The target is a cadherin domain-containing protein from a marine sediment metagenome.

Target sequence: MQDVIYKDPEAKLNYPVDFTDILDDADSTLTGEAAVATKTDGTSDASVIDTLSKSGLVLTVPLKGGADGEDYVIIIKATGNSSGLIGVVSLEMRVRVEEIGNF

Starting minibinder sequence: GITVTFDTPSDVTVTLLGAKEIEEDGYTFVKARIEIEKDGDVFVRNLMYGRPSSEKSFTFKHSPVFEDSDLSDDEVTINFITVTLN

Predicted starting complex, target first:
């Protein structure tokens, strides 16, 4: 699953990742959760990710800021509490100033 | 077709003004135009989400927060927007 979103620099977006189908049936919570934002030129930018939150097997990744014209790949990881399996999900975030009249 | 549904706080109203598919660079996007009303303030936003065109249908769920110069002083959070392309 490879989601792509467009986001205005001033917008914030809470991106939920449900790890249920990625992890083991025995898992009930997540450990070791992390999210890393990388620009297409390979440089990191932690400023576009706010504090992660979780509930059960769902990890919520708050996305913010970003520079107009930049594309970010957000790699999101979490570990199942019983199995120790590591789930990995990616999201492409394209940051662009929104033109309200352009639909 | 495209289905867009909203789960909103009690003080926020969201109306779907339009939705369409856009194909670009091997991706299929849904672009949605929404009107948001809170405390008498009304504004419009475009939202755009997609996946590789090889995925014939998809569902995308997220919680946007709007924070721009058109708001009085408050962020507006929509609990969830769910976009389905089928």
């Amino acid at each position: 699953m490879q989601d792509v979103i467009y986001k205005d620099p001033e917008a914030k977006l809470n991106y939920p990742v449900d790890f249920t189908d990625i992890l083991d049936d025995a898992d009930s919570t997540l450990t070791g959760e992390a999210a890393v934002a990388t620009k297409t030129d390979g440089t990191s930018d932690a400023s576009v990710i706010d504090t992660l939150s979780k509930s059960g097997l769902v990890l919520t990744v708050p996305l913010k800021g970003g520079a107009d014209g930049e594309d970010y790949v957000i790699i999101i990881k979490a570990t199942g509490n019983s199995s120790g399996l590591i789930g990995v999900v990616s999201l492409e975030m394209r940051v662009r100033v929104e033109e309200i009249g352009n639909f | 077709g495209i289905t867009v549904t909203f789960d909103t706080p009690s003080d926020v109203t969201v109306t779907l003004l339009g939705a369409k598919e856009i194909e670009e660079d091997g991706y299929t996007f849904v672009k949605a135009r929404i009107e948001i009303e809170k405390d008498g303030d009304v504004f419009v936003r475009n939202l755009m989400y997609g996946r590789p065109s090889s995925e014939k249908s998809f569902t995308f769920k997220h919680s946007p927060v709007f924070e721009d110069s058109d708001l009085s002083d408050d962020e507006v959070t929509i609990n969830f927007i769910t976009v389905t392309l089928n």

Every structure and binding outcome described here comes from computation rather than measurement.

## Variant 1: Tyr49Met and Glu67Arg

Provided Tyr49Met and Glu67Arg are present, the binder's hold is predicted to tighten greatly. Met49 rests against target Ile5, as the tyrosine did. Position 67 gives up a salt bridge to target Lys12, and its arginine just reaches target Glu10, while binder Ser63 gains a hydrogen bond to target Asn14. A flexible, nonpolar methionine may suit Ile5, but neither change can be credited alone. Both enter the template, the best design so far, on which further changes are made.

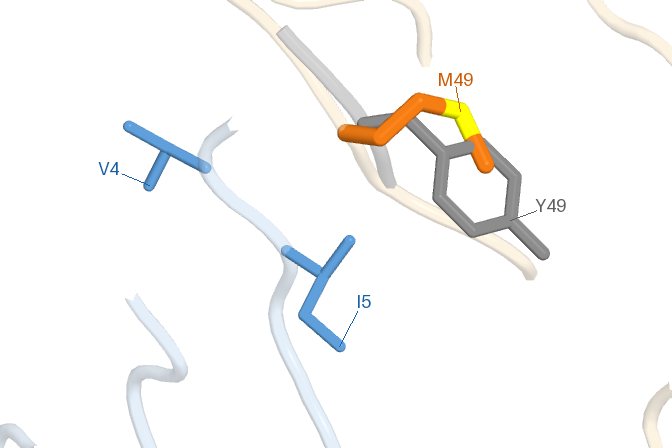
Tyr49Met beside target Val4 and Ile5, with the old side chain gray, the new one orange and target residues blue. Each close-up shows one of several predicted models, with close polar atoms joined by dashes; a bond that most other predictions lack is treated as absent in the text.

## Variant 2: Ala19Lys and Ala32Tyr

On this prediction, Ala19Lys and Ala32Tyr would leave binding about the same. Both alanines only graze target Phe103, and their much larger replacements do no more, so added bulk need not mean added contact. The template is unchanged.

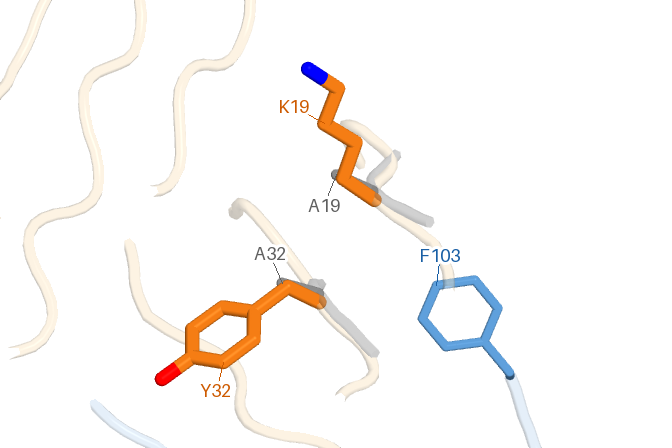
Ala19Lys and Ala32Tyr with target Phe103.

## Variant 3: Met49Leu and Arg51Phe

The binder with Met49Leu and Arg51Phe is a far weaker predicted hit than the template. In the template, Met49 meets target Ile5, while Arg51 lies against target Met1 and forms a salt bridge with Asp3. The variant cannot be placed reliably, so its contacts are unknown. Phenylalanine cannot replace that charge pair, which may explain the loss, although the leucine could contribute.

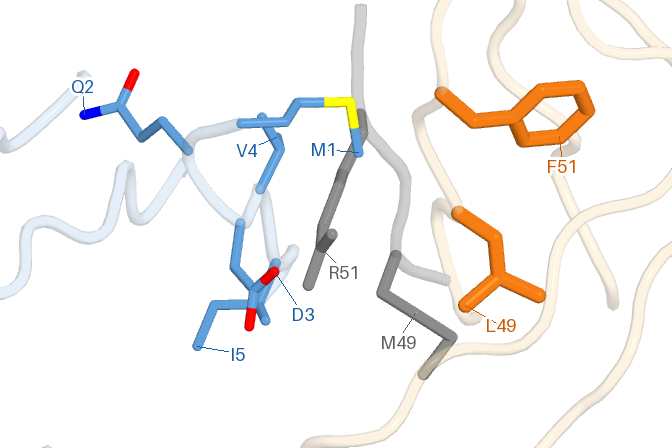
Arg51Phe and Met49Leu alongside target residues Met1 through Ile5.

## Variant 4: Lys31His

Carrying Lys31His, the modelled complex appears much less stable than the template. Lysine lies against the target's terminal Phe103, which histidine scarcely reaches. Binder Lys20 and Arg33 also lose their hydrogen bonds to the target backbone at Phe103 and Ile100, and binder Val44 parts from Ile100. A shorter, mostly neutral side chain seems less able to keep this C-terminal tail in place.

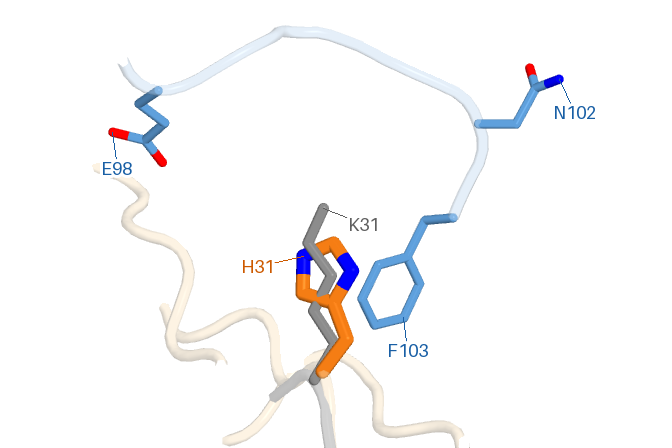
Lys31His with target Glu98, Asn102 and Phe103.

## Variant 5: Asp7Glu

With Asp7Glu present, the binder's grip is expected to stay much as it is. Neither acid makes a lasting contact with the target from this site on the binder's first strand, which probably explains the tolerance. The template keeps Asp7.

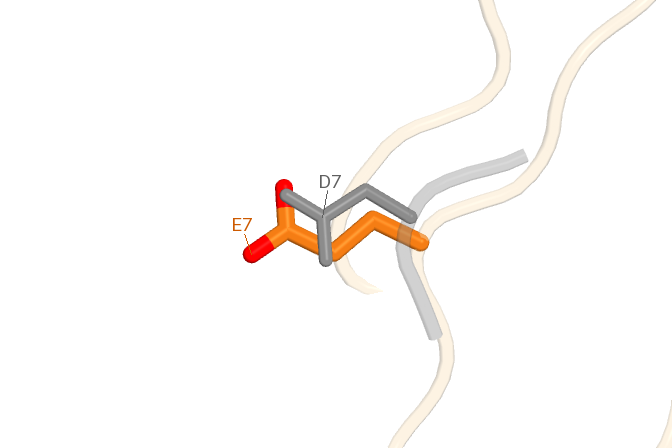
Asp7Glu, with no target residue near enough to be drawn.

## Variant 6: Arg33Leu

Arg33Leu is predicted to make binding weaker. Leucine preserves the contact with target Phe103, but its side chain cannot donate the hydrogen bond that arginine makes to the backbone of target Ile100. Binder Val44 loses touch with Ile100 as well. Nonpolar contact alone therefore seems to secure the tail less well.

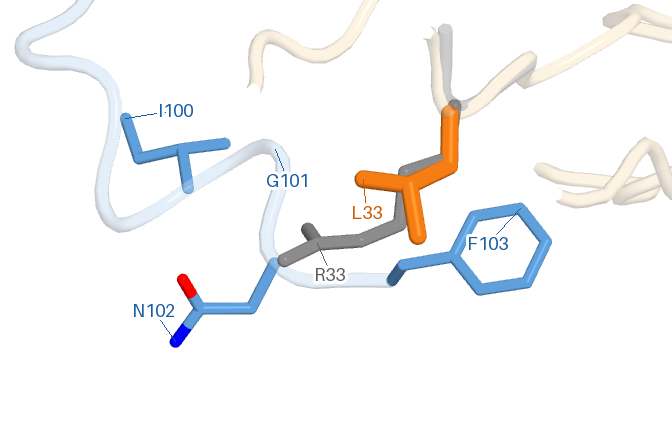
Arg33Leu beside target Ile100, Gly101, Asn102 and Phe103.

## Variant 7: Phe60Tyr and Lys61Arg

The binder with Phe60Tyr and Lys61Arg is computed to be a much weaker hit than the template. Tyr60 touches the same target residues as phenylalanine: Asp3, Ile5 and Tyr15. Lys61 brushes target Tyr15 and Pro16, and Arg61 only Pro16. Such similar contacts do not explain the drop, though partly burying the new hydroxyl is one possible cost.

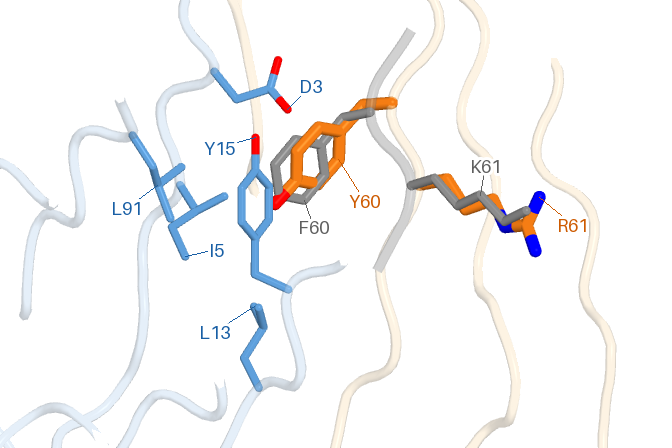
Phe60Tyr and Lys61Arg with target Asp3, Ile5, Leu13, Tyr15 and Leu91.

## Variant 8: Ser63His and Asp70Lys

With Ser63His and Asp70Lys, the predicted complex looks far less stable than the template. Ser63 pairs backbone to backbone with target Asn14, and Asp70 sits in a loop near the like charge of target Glu10. Lysine might be expected to relieve that repulsion, yet no dependable binding arrangement emerges. Histidine may crowd the paired strands, but the two effects cannot be separated.

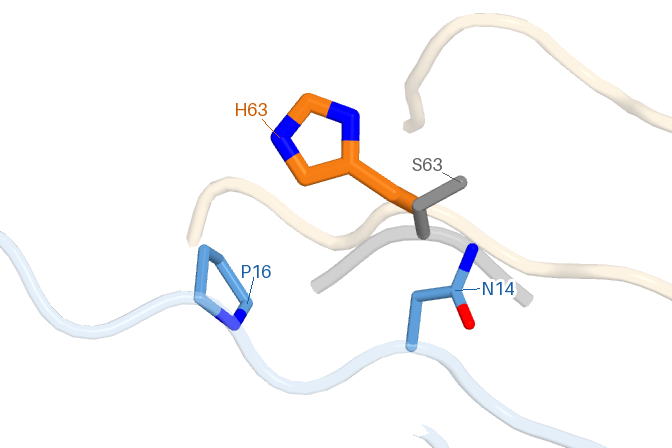
Ser63His near target Asn14 and Pro16.

## Variant 9: His62Asp and Val65Ala

Once His62Asp and Val65Ala are in place, the binder's hold is predicted to loosen sharply. His62 normally leans on target Leu13, and Val65 meets target Lys12 through both packing and backbone hydrogen bonding. The variant's position is too uncertain to assign new contacts. A charge beside leucine, reduced packing from alanine, or both could unsettle this stretch of the binder's fifth strand.

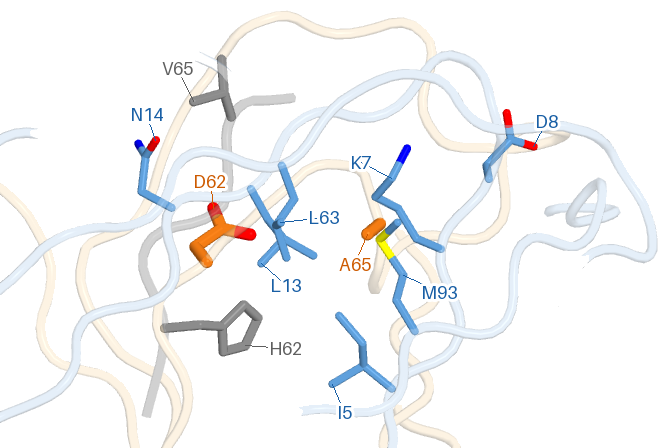
Val65Ala and His62Asp laid onto the template's pose, with target residues including Ile5, Leu13 and Asn14.

## Variant 10: Pro52Lys and Lys61Pro

By this prediction, Pro52Lys and Lys61Pro would weaken binding greatly. Both sites go from glancing to closer contact: Lys52 forms a backbone hydrogen bond with target Gln2, and Pro61 settles against target Pro16. Binder Asp25 also gains a salt bridge to target Arg94. However, binder Phe60 leaves target Ile5 and Tyr15, and binder Arg51 loses its packing against target Asp3. Proline may distort the strand beside Phe60, costing more than the new contacts return.

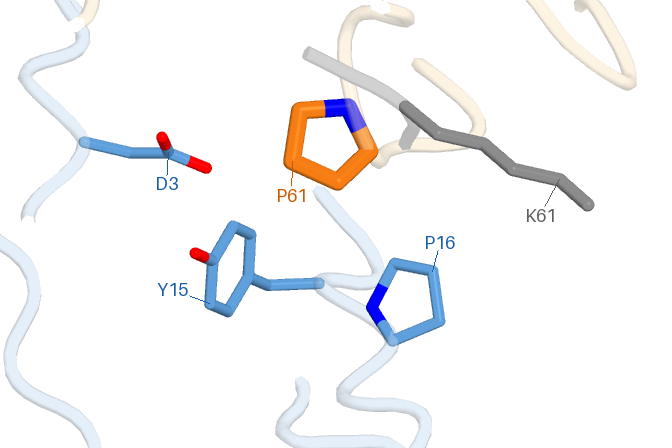
Lys61Pro with target Asp3, Tyr15 and Pro16.

## Variant 11: Lys31Arg

The binder with Lys31Arg is a predicted hit comparable to the template. Arginine keeps the contact with target Phe103, adding a salt bridge to target Glu98 and a hydrogen bond to the backbone of Asn102. Set beside the histidine result, this suggests that a long, positive side chain is what matters. The extra contacts bring no clear gain, and Lys31 stays.

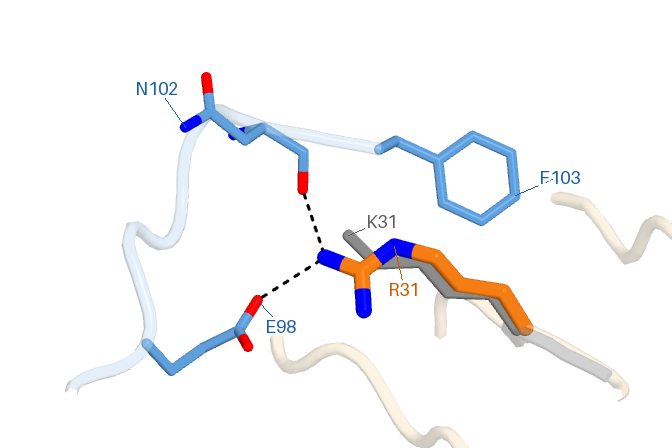
Lys31Arg with target Glu98, Asn102 and Phe103.

## Variant 12: Arg33Pro and Phe60Gln

Carrying Arg33Pro and Phe60Gln, the computed complex appears much less stable than the template. Proline loses arginine's contacts with target Ile100 and Phe103, while glutamine keeps target Asp3 but loses Ile5 and Tyr15. The target's tail seems to shift: Gly101 and Phe103 now bond to the backbone of binder Asn46, and Phe103 loses interactions with binder Lys20 and Lys31. Either disturbed region could account for the result.

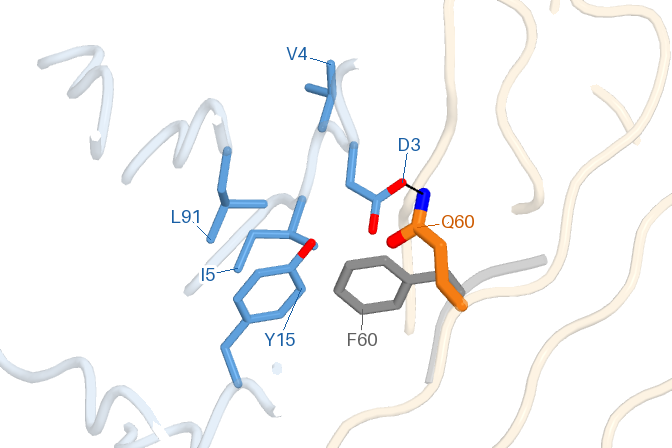
Phe60Gln with target Asp3, Val4, Ile5, Tyr15 and Leu91.

## Variant 13: Arg51His

Provided Arg51His is present, the binder's hold is expected to loosen greatly. Arginine lies along target Met1 and Asp3 and pairs with the aspartate's charge, whereas the histidine variant finds no trustworthy placement. This single change shows that position 51 matters in its own right. Histidine, like the earlier phenylalanine, lacks arginine's reach and steady positive charge, a likely cause of the loss.

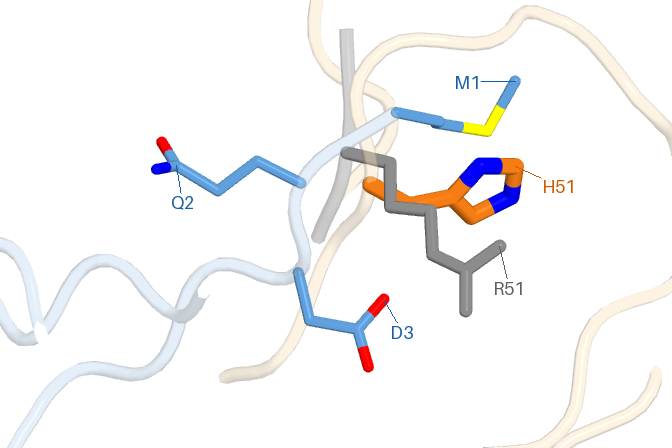
Arg51His beside target Met1, Gln2 and Asp3.

## Variant 14: Glu75Gln

As modelled, Glu75Gln would make binding weaker. Glutamate, on the binder's sixth strand, forms a salt bridge with target Lys12, which glutamine only skims. Because the two side chains are nearly the same size, the comparison points to charge as the useful property.

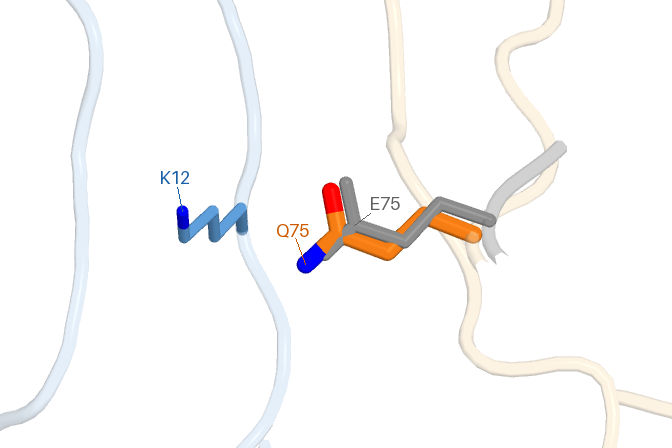
Glu75Gln with target Lys12.

## Variant 15: Phe60Ile

The binder with Phe60Ile is a stronger predicted hit than the template. Isoleucine keeps target Asp3 and Ile5 but gives up Tyr15. Binder His62 now reaches target Ile5, binder Glu75 adds packing against target Lys12, and binder Ser63 trades its extra hydrogen bond to target Asn14 for packing. The smaller, beta-branched residue suits a strand and may let its neighbors sit closer to the target. Ile60 joins the template.

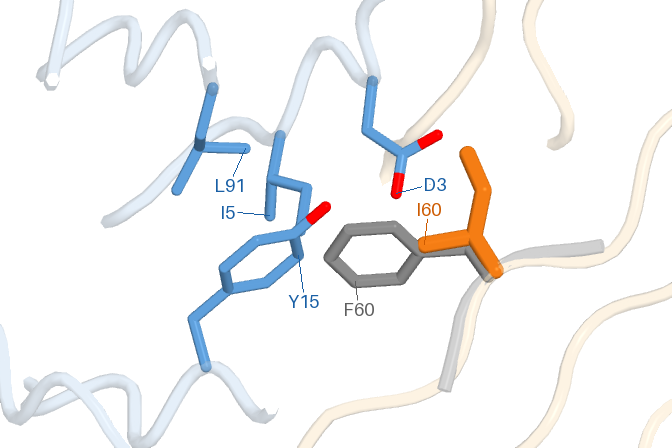
Phe60Ile with target Asp3, Ile5, Tyr15 and Leu91.

## Variant 16: Met48Val and Ser63Thr

With Met48Val and Ser63Thr, the modelled complex appears less stable than the new template. Both positions retain their backbone hydrogen bonds and packing, 48 with target Tyr6 and 63 with target Asn14. Binder Phe80 loses contact with target Pro16, but the edited sites offer no clear explanation. Beta-branching is evidently no general recipe for these strands.

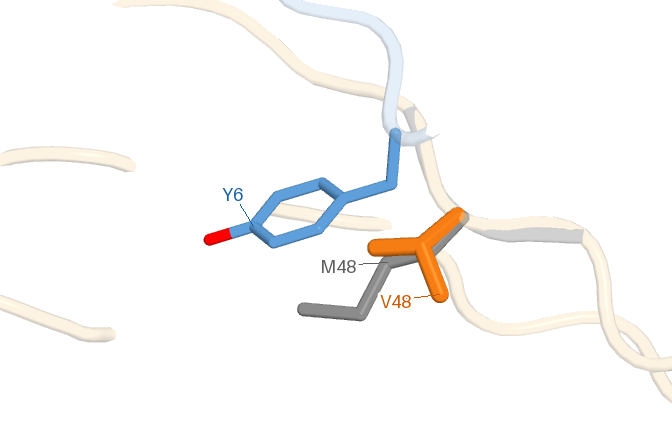
Met48Val beside target Tyr6.

## Variant 17: Glu75Asp

With Glu75Asp in place, the binder's grip is predicted to slacken. Glutamate lies against target Lys12 and pairs with its charge, but aspartate makes no consistent target contact. The charge is preserved on a side chain one carbon shorter, so together with the glutamine result this suggests that both charge and reach are needed.

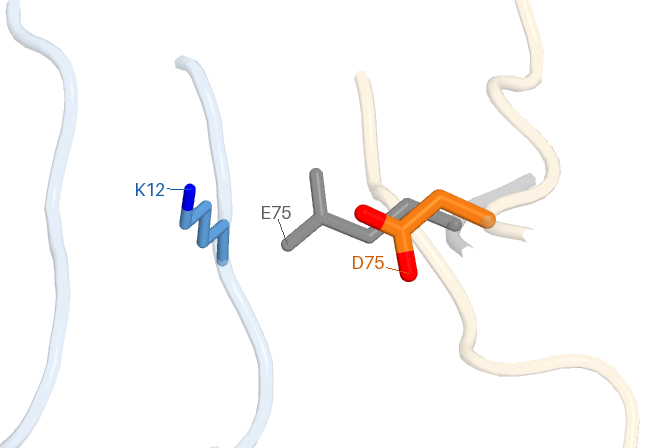
Glu75Asp with target Lys12.

## Variant 18: Tyr27Glu

On this prediction, Tyr27Glu would make binding far weaker. The tyrosine, on the binder's third strand, covers target Val4, and with glutamate there the complex has no reliable arrangement. Replacing an aromatic ring with a charged group probably deprives the valine of a suitable nonpolar partner.

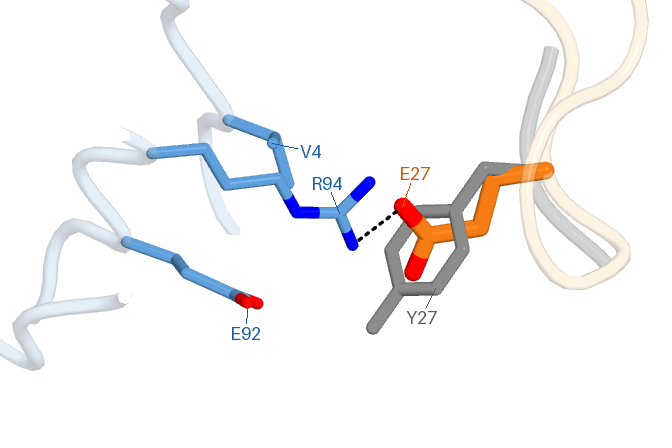
Tyr27Glu with target Val4, Glu92 and Arg94.

## Variant 19: Asn46Tyr and Ile60Leu

The binder with Asn46Tyr and Ile60Leu is computed to be a much weaker hit than the template. Asn46 hydrogen-bonds with target Glu98, Ile100 and Asn102, whereas tyrosine only presses against Glu98, Ile100 and Phe103. Binder Lys20, Lys31 and Arg33 also lose their hydrogen bonds to the tail. Leu60 keeps target Asp3 but loses Ile5. Both the broken polar network and the poorer packing may contribute.

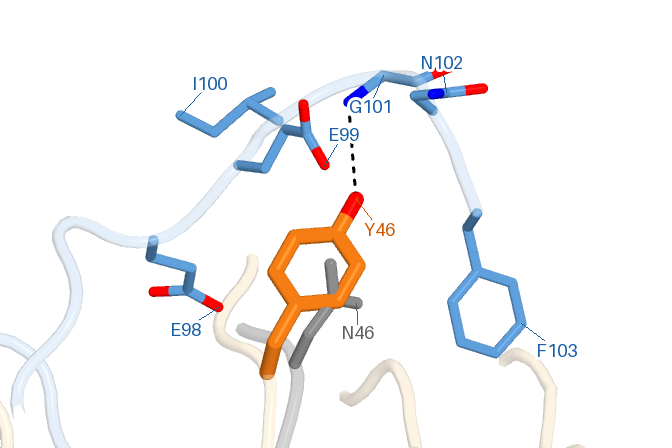
Asn46Tyr alongside target residues Glu98 through Phe103.

## The resulting design

The best design is variant 15, which carries Tyr49Met, Phe60Ile and Glu67Arg and is predicted to bind far better than the starting minibinder. Its interface is modelled with confidence, and in it binder Arg67 forms a salt bridge with target Glu10.

Final sequence: GITVTFDTPSDVTVTLLGAKEIEEDGYTFVKARIEIEKDGDVFVRNLMMGRPSSEKSFTIKHSPVFRDSDLSDDEVTINFITVTLN

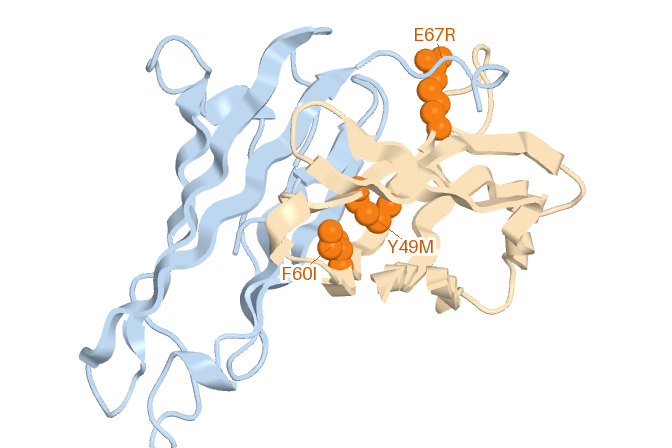
The whole final complex, with the target pale blue, the binder pale orange and side chains that differ from the start as orange spheres.

## What this target wants

The predictions favor a binder that pairs its backbone with two target strands: binder Met48 and Gly50 with target Tyr6 and Val4, and binder Ser63 and Val65 with target Asn14 and Lys12. Around this pairing they favor well-fitted nonpolar contact, with aromatic Tyr27 over target Val4 and compact Ile60 against target Ile5. Binder Met49 and Arg67 are supported as a pair.

They also favor long, charged side chains: arginine at 51 for target Asp3, and glutamate at 75 for target Lys12. The target's tail appears best held by lysine or arginine at 31 and by hydrogen-bond donors facing its backbone, namely binder Lys20, Arg33 and Asn46.

The changes to avoid, on these predictions, are histidine at 31 or 51, leucine at 33, glutamate at 27, and a shorter or neutral residue at 75. Prolines at 33 or 61, polar groups at 60 and bulkier residues at 46 or 63 are suspect too, although each is seen only alongside another change.